Q: What surface of the target does the binder cover?

A: The target is a lipocalin-like domain-containing protein from Flavivirga. The binder, a 66-residue helical miniprotein, lies across a largely hydrophobic patch made mostly of loops. Every structure here is modelled, and every verdict on binding is a prediction drawn from the modelled interface, not a measurement.

Q: These are the starting sequences.

Target: MKNSFLMLLSLVLINCTSDDSKPKEEGSELLGKWKLIEQLSDPGDGSGTFNPIASNRTIEFFSNGTVTINGILCFMSSQVGDESSGTYSAVSGNDFSDGEIIPDDCDFNFVEPKVFYKIEGANLILWYLCIEPCGQKFIKI

Binder: GPPFFAAYYINKANDPVPREVIEQMALNDPEVREILQSLSEDEQEEFLDEVEEYYEERKRRREEAQ

In silico complex, binder last:
């Protein structure tokens, strides 16, 4: 009987991994609600910077891998509208983003929309794949 | 220089702009998006072929100027 528990001790390594093996804490800075404060649009001359914008646009990241926003997410917009949603994931393979968002219900035959996100200090940045640089900066509320 | 997405792919010296990037750029340009939404699926494909060639030619001209 006691020798069986010594064999279970080798399974303690398995228990340690099962207790906290998932990186559920990744994106804890990301979780919560964010309000749009700045937007970057480049008119084609490389002068693009983030500038203040008056908008009630908010985006919320949830621990189950979903995101919601009070307007369209399929492409860059500062307008408030009907709620839309998407799924996000932490991906690697570039140095300008922490992950990507796949918006839901974007009915475009020629493309599956993709938005990139990055946490920079106290800000969340959404990068859209525009021909000229474009993005949105948010702060947590 | 511009540090991100579209500029990254456009400025890579030896690689063509990936077709997926062309599609995303078209989506994120309001005028191009509106045109594409008015087209049939076959016409969308032809239009995107032309956009892709535009960027490949723009890249060639930039490289020749260096």

Each mutant is built on the parent, the best design so far. In A6P/M25I, binder residues Ala6 in helix 1 and Met25 in helix 2 both start against target Ile131. How does it stack up against the parent?

A: Ahead in predicted binding, so it becomes the parent. Pro6 meets target Leu129 and Cys130, while Ile25 stays on Ile131. These more rigid nonpolar side chains may suit that hydrophobic stretch, though neither is tested alone.

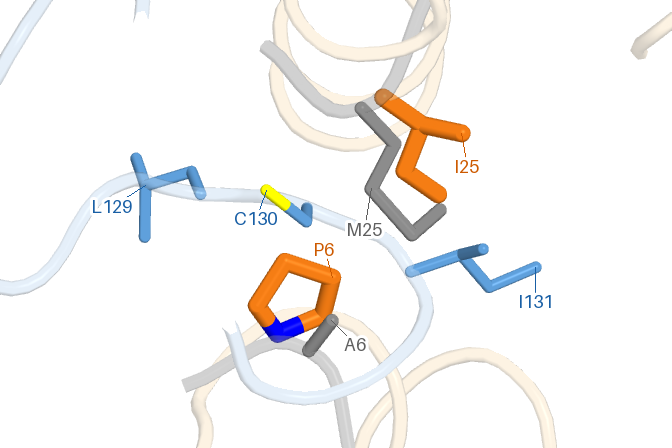
A6P/M25I by target Leu129, Cys130 and Ile131, with old side chains gray, new ones orange and target residues blue. In every panel, a dashed line is a polar contact in that particular model; the text follows the consensus of the predictions, so the two can differ.

Q: In P2Y/N28I, loop residue Pro2 touches target Trp127, and Asn28 in helix 2 hydrogen-bonds to the target's Leu129 backbone and touches Cys130. Does it clear the parent's bar?

A: No, it is predicted to fall far short, with no reliable placement. Isoleucine's side chain cannot hydrogen-bond, a plausible cause, although Tyr2 may contribute.

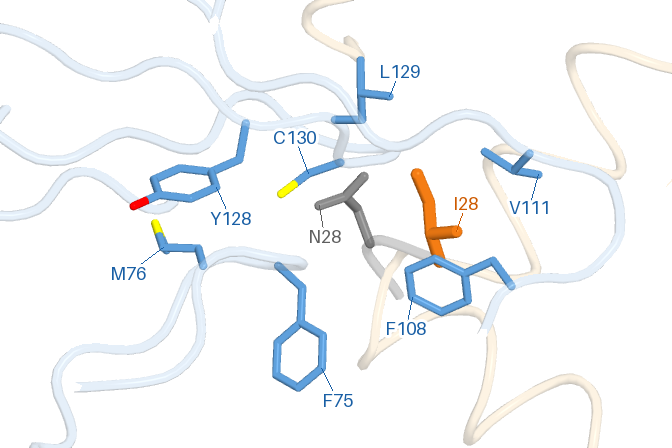
N28I near target Tyr128, Leu129 and Cys130.

Q: P2A/Q24R replaces Pro2 and also Gln24, which sits in helix 2 against target Val111, Pro113 and Leu129 and hydrogen-bonds to the Glu112 backbone. Is that a step backward?

A: Yes, predicted binding worsens greatly, and the pose is uncertain. Long, charged arginine may not fit where glutamine's neutral amide does.

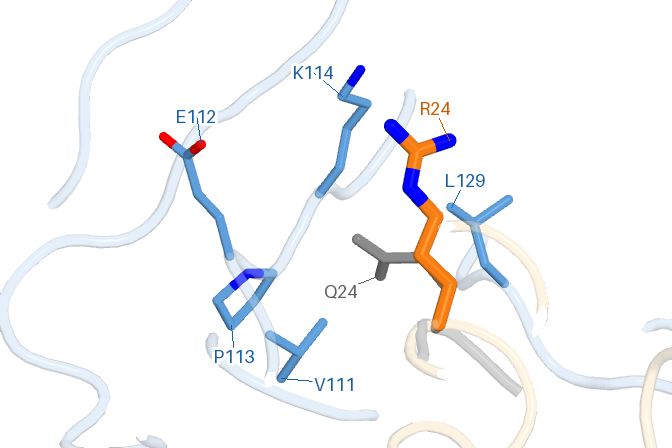
Q24R, laid onto the parent's pose, near target Val111, Glu112 and Pro113.

Q: N28H/E41Q changes Asn28, the partner of the target's Leu129 backbone, and Glu41 in helix 4, which touches target Asn109. What happens to affinity?

A: Predicted affinity drops sharply, and no dependable complex emerges. Histidine can hydrogen-bond, but its ring may lack the right geometry. Gln41's share is unknown.

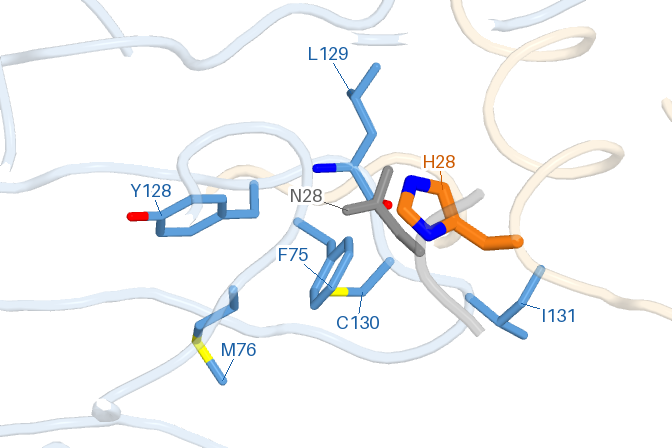
N28H near target Met76, Leu129 and Cys130.

Q: In L27Y/Y55I, Leu27 of helix 2 nestles among target Phe108, Phe110, Val111 and Pro113, while Tyr55 of helix 4 grazes Ile131. How does it compare?

A: Far behind in the prediction. The binder shifts, neither new residue keeps a lasting contact, and the salt bridge from binder Glu20 to target Lys114 goes. Tyrosine may be too large and polar for leucine's niche.

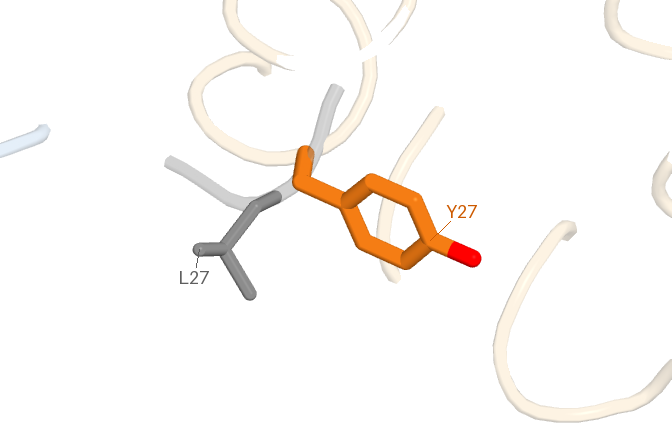
L27Y, with the old binder laid onto the new pose.

Q: Q24I/L36D replaces Gln24, bonded to the target's Glu112 backbone, and Leu36 in helix 3, which rests on target Phe110. Does it at least match the parent?

A: No, it is predicted to bind much worse, and its placement is unclear. Ile24 gives up the hydrogen bond and Asp36 would put charge beside an aromatic ring; either could be costly.

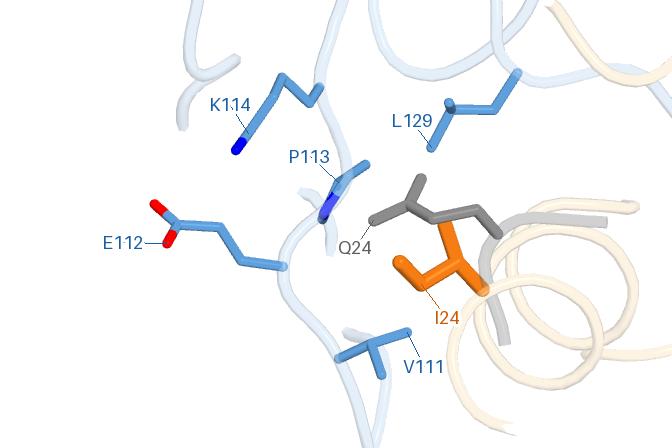
Q24I near target Val111, Glu112 and Pro113.

Q: F5Q/Q24Y changes loop residue Phe5, lying against target Phe96 and Leu129, along with Gln24 by target Glu112. Would that set the binder back?

A: Yes, a long way in the prediction, with no trustworthy pose. Arginine, isoleucine and tyrosine at 24 all accompany steep losses, suggesting that glutamine's size and amide matter, though each comes with another substitution.

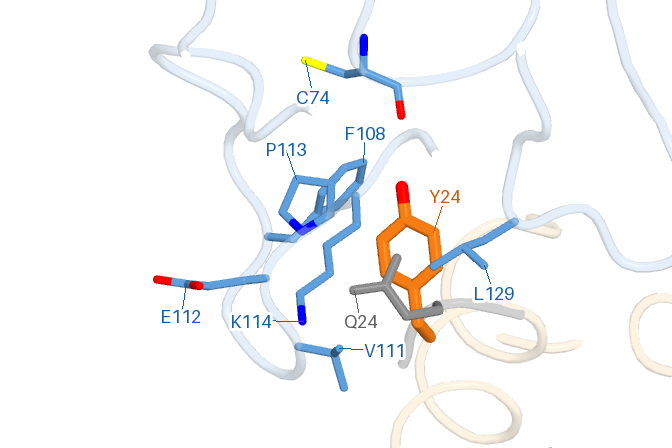
Q24Y near target Glu112, Pro113 and Lys114.

Q: In P3L/L48F, loop residue Pro3 touches target Phe96, and Leu48 in helix 4 touches Phe110. What does this do to affinity?

A: It greatly reduces predicted affinity, and the model cannot place the binder with confidence. Both replacements are bulkier, so crowding is possible, but there are no contacts to confirm it.

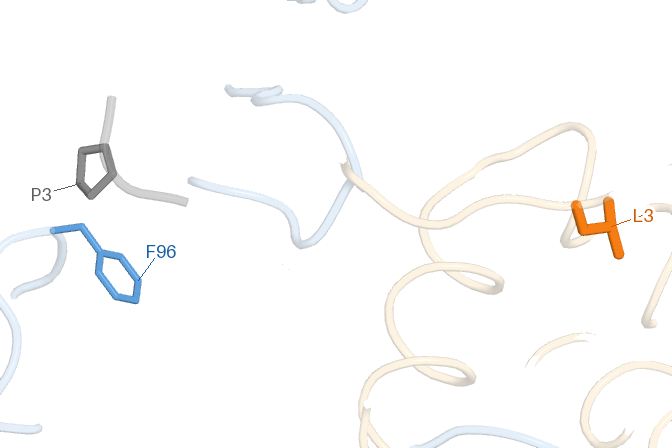
P3L, laid onto the parent's pose, beside target Phe96.

Q: F4M/L36K alters loop residue Phe4, against target Leu129, Cys130 and Pro133, and Leu36, against Phe110. Where does it stand?

A: Far behind the parent in predicted binding, without a settled pose. Like aspartate, lysine at 36 would bring charge to a nonpolar contact. Losing the Phe4 ring may also hurt.

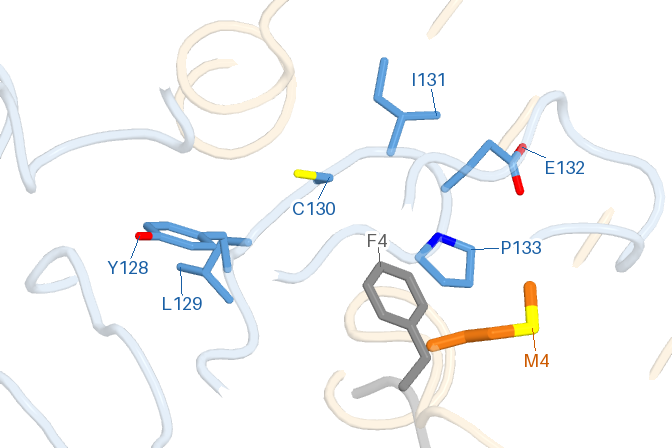
F4M near target Leu129, Cys130 and Pro133.

Q: F5N/E56L replaces Phe5, on target Phe96 and Leu129, and Glu56 in helix 4, which has no lasting target contact. Is it at least as good as the parent?

A: Yes, it is predicted to surpass it and becomes the parent. Asn5 hydrogen-bonds to the target's Ile131 backbone and touches Pro133. The binder shifts, bringing its Pro3 to target Gly46, Gly48 and Pro133. The short amide may anchor this arrangement. Leu56 stays off the interface, but an indirect effect is possible.

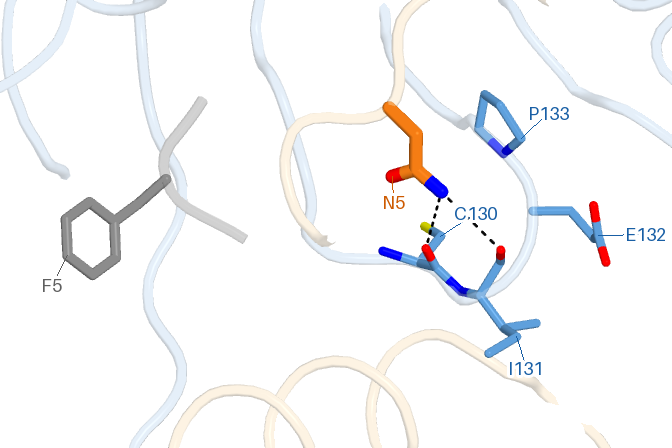
F5N near target Ile131 and Pro133, with the old binder laid onto the new pose.

Q: N5Y/N28W changes two binder asparagines bonded to target backbone, Asn5 at Ile131 and Asn28 at Leu129. Is it a step backward?

A: Yes, a large predicted one, with no reliable pose. Big rings probably cannot reproduce those close amide bonds.

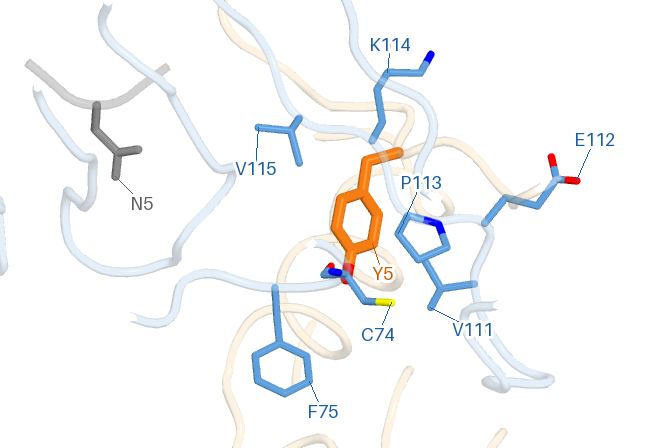
N5Y, laid onto the parent's pose, near target Val111, Glu112 and Pro113.

Q: In F4R/L48A, Phe4 now lies against target Phe96 and Trp127, and Leu48 only brushes Phe110. How does affinity respond?

A: Predicted affinity falls steeply. Arg4 forms a salt bridge with target Asp95 and Ala48 touches Phe110, but the binder moves and its Pro3 leaves Gly46, Gly48 and Pro133. The salt bridge apparently cannot make up for the lost packing.

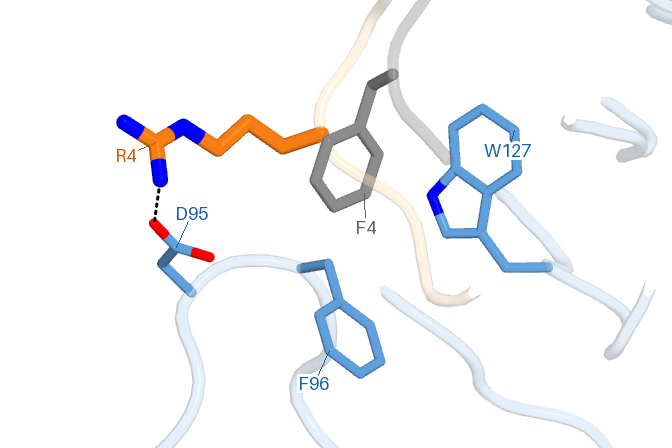
F4R near target Asp95, Phe96 and Trp127.

Q: V21F/E23I lies in helix 2, where Val21 grazes target Leu129 and Glu23 touches Val111. How does it stack up?

A: Far behind, by prediction. The new residues keep those same partners, while binder Leu27 loses target Phe75 and Phe110. The added bulk may unsettle the helix's fit, but the contacts hardly explain so large a drop.

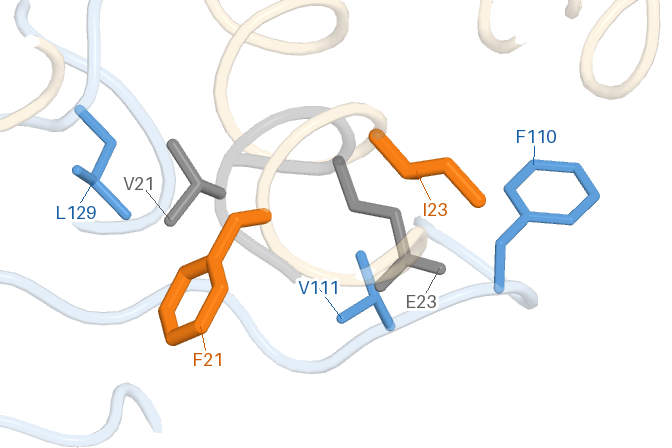
V21F/E23I near target Phe110, Val111 and Leu129.

Q: In I10L/R62Y, Ile10 of helix 1 meets target Phe96 and Leu129, and Arg62 of helix 4 brushes Glu132. Does it clear the bar?

A: Yes, it exceeds the parent in predicted binding and replaces it. Leu10 keeps the same partners, binder Pro6 regains target Leu129, and Tyr62 makes no lasting contact. Leucine generally suits helices better than isoleucine, which may help, though the contacts reveal little.

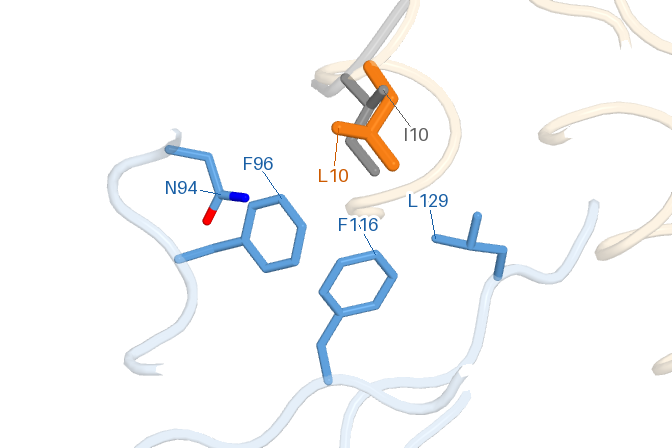
I10L near target Phe96, Phe116 and Leu129.

Q: P3T/V32L changes Pro3, against target Gly46, Gly48 and Pro133, and Val32 in helix 3, which has no regular target partner. Would it be a setback?

A: No, it is a predicted step forward and the new parent. Thr3 touches target Leu40, Gly48 and Pro133, and hydrogen-bonds to the Gly46 and Gly48 backbone. Unlike proline, threonine offers a backbone NH and a hydroxyl, which probably suit this exposed loop. Leu32 stays off the target, and its share is unresolved.

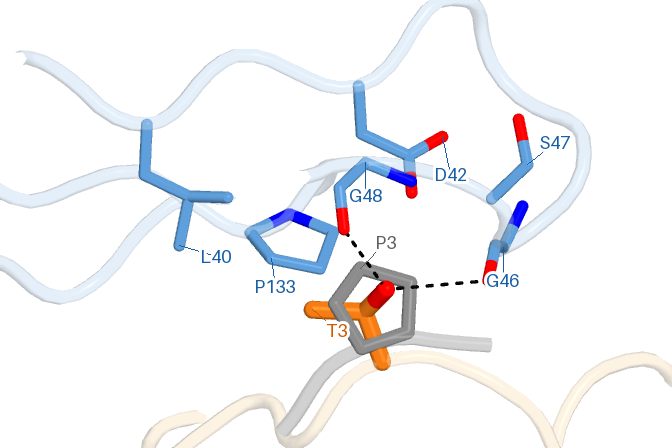
P3T near target Leu40, Gly46, Gly48 and Pro133.

Q: T3P/E23A replaces Thr3, bonded to target Gly46 and Gly48, and Glu23, beside target Val111. What is the effect on affinity?

A: Predicted affinity declines. Pro3 sits in much the same place without the hydrogen bonds, and Ala23 still touches Val111. That supports a role for those bonds, without clearing Ala23.

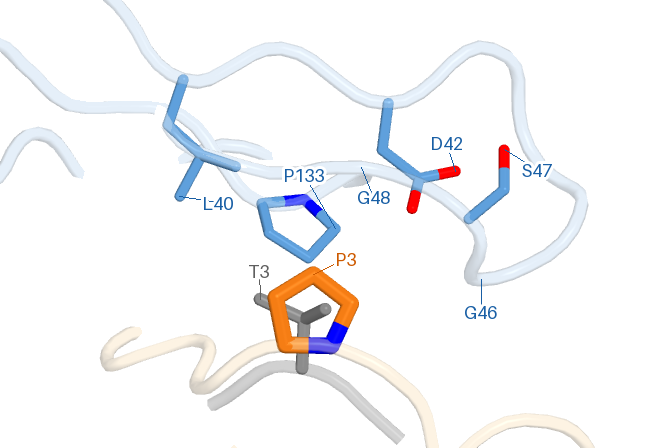
T3P near target Gly46, Gly48 and Pro133.

Q: T3P/F4P changes Thr3, at the target's glycine loop, and Phe4, against target Phe96 and Trp127. How does it compare?

A: It trails far behind in the prediction. Pro4 keeps those partners, but Pro3 leaves the glycines, and binder Glu20 loses its salt bridge to target Lys114. Consecutive prolines may stiffen the loop into an unsuitable shape.

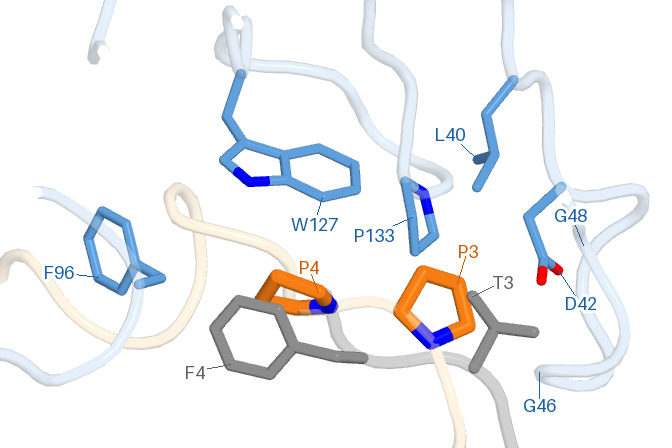
T3P/F4P near target Gly46, Gly48, Phe96 and Trp127.

Q: Which design is best overall?

A: The P3T/V32L mutant, which also carries A6P/M25I, F5N/E56L and I10L/R62Y. It is predicted to bind far better than the start, with a confidently modelled interface.

Final binder: GPTFNPAYYLNKANDPVPREVIEQIALNDPELREILQSLSEDEQEEFLDEVEEYYLERKRRYEEAQ

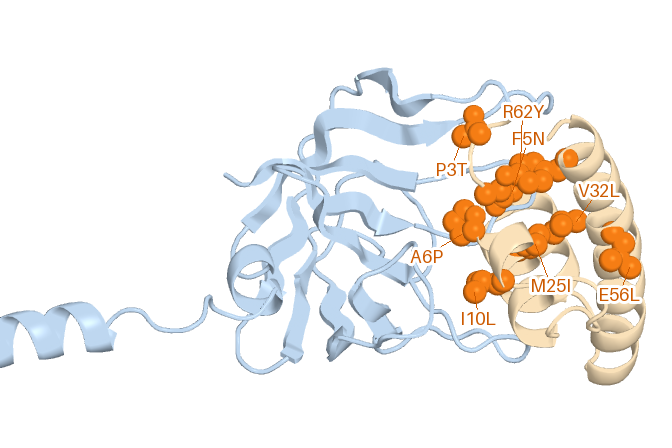
The whole final complex, with the target pale blue, the binder pale orange and side chains that differ from the start as orange spheres.

Q: What does this target want from a binder?

A: The predictions favor small or amide-bearing polar side chains where target backbone is exposed: binder Thr3 at Gly46 and Gly48, Asn5 at Cys130 and Ile131, Gln24 at Glu112 and Lys114, and Asn28 at Met76 and Leu129.

Around these, they favor closely fitting nonpolar side chains. Binder Phe4 and Pro6 cover target Phe96 and Trp127, Leu10 and Ile25 meet target Leu129, Leu27 sits by target Phe75 and Phe108, and Leu36 rests on target Phe110. At the edges, binder Glu20 and Arg58 pair with target Lys114 and Glu132.

They disfavor replacing binder Gln24 or Asn28, losing the ring at 4, restoring proline at 3, putting charge at 36, and adding aromatic bulk at 21, 27 or 48. Since all substitutions come in pairs, each of these preferences remains an inference.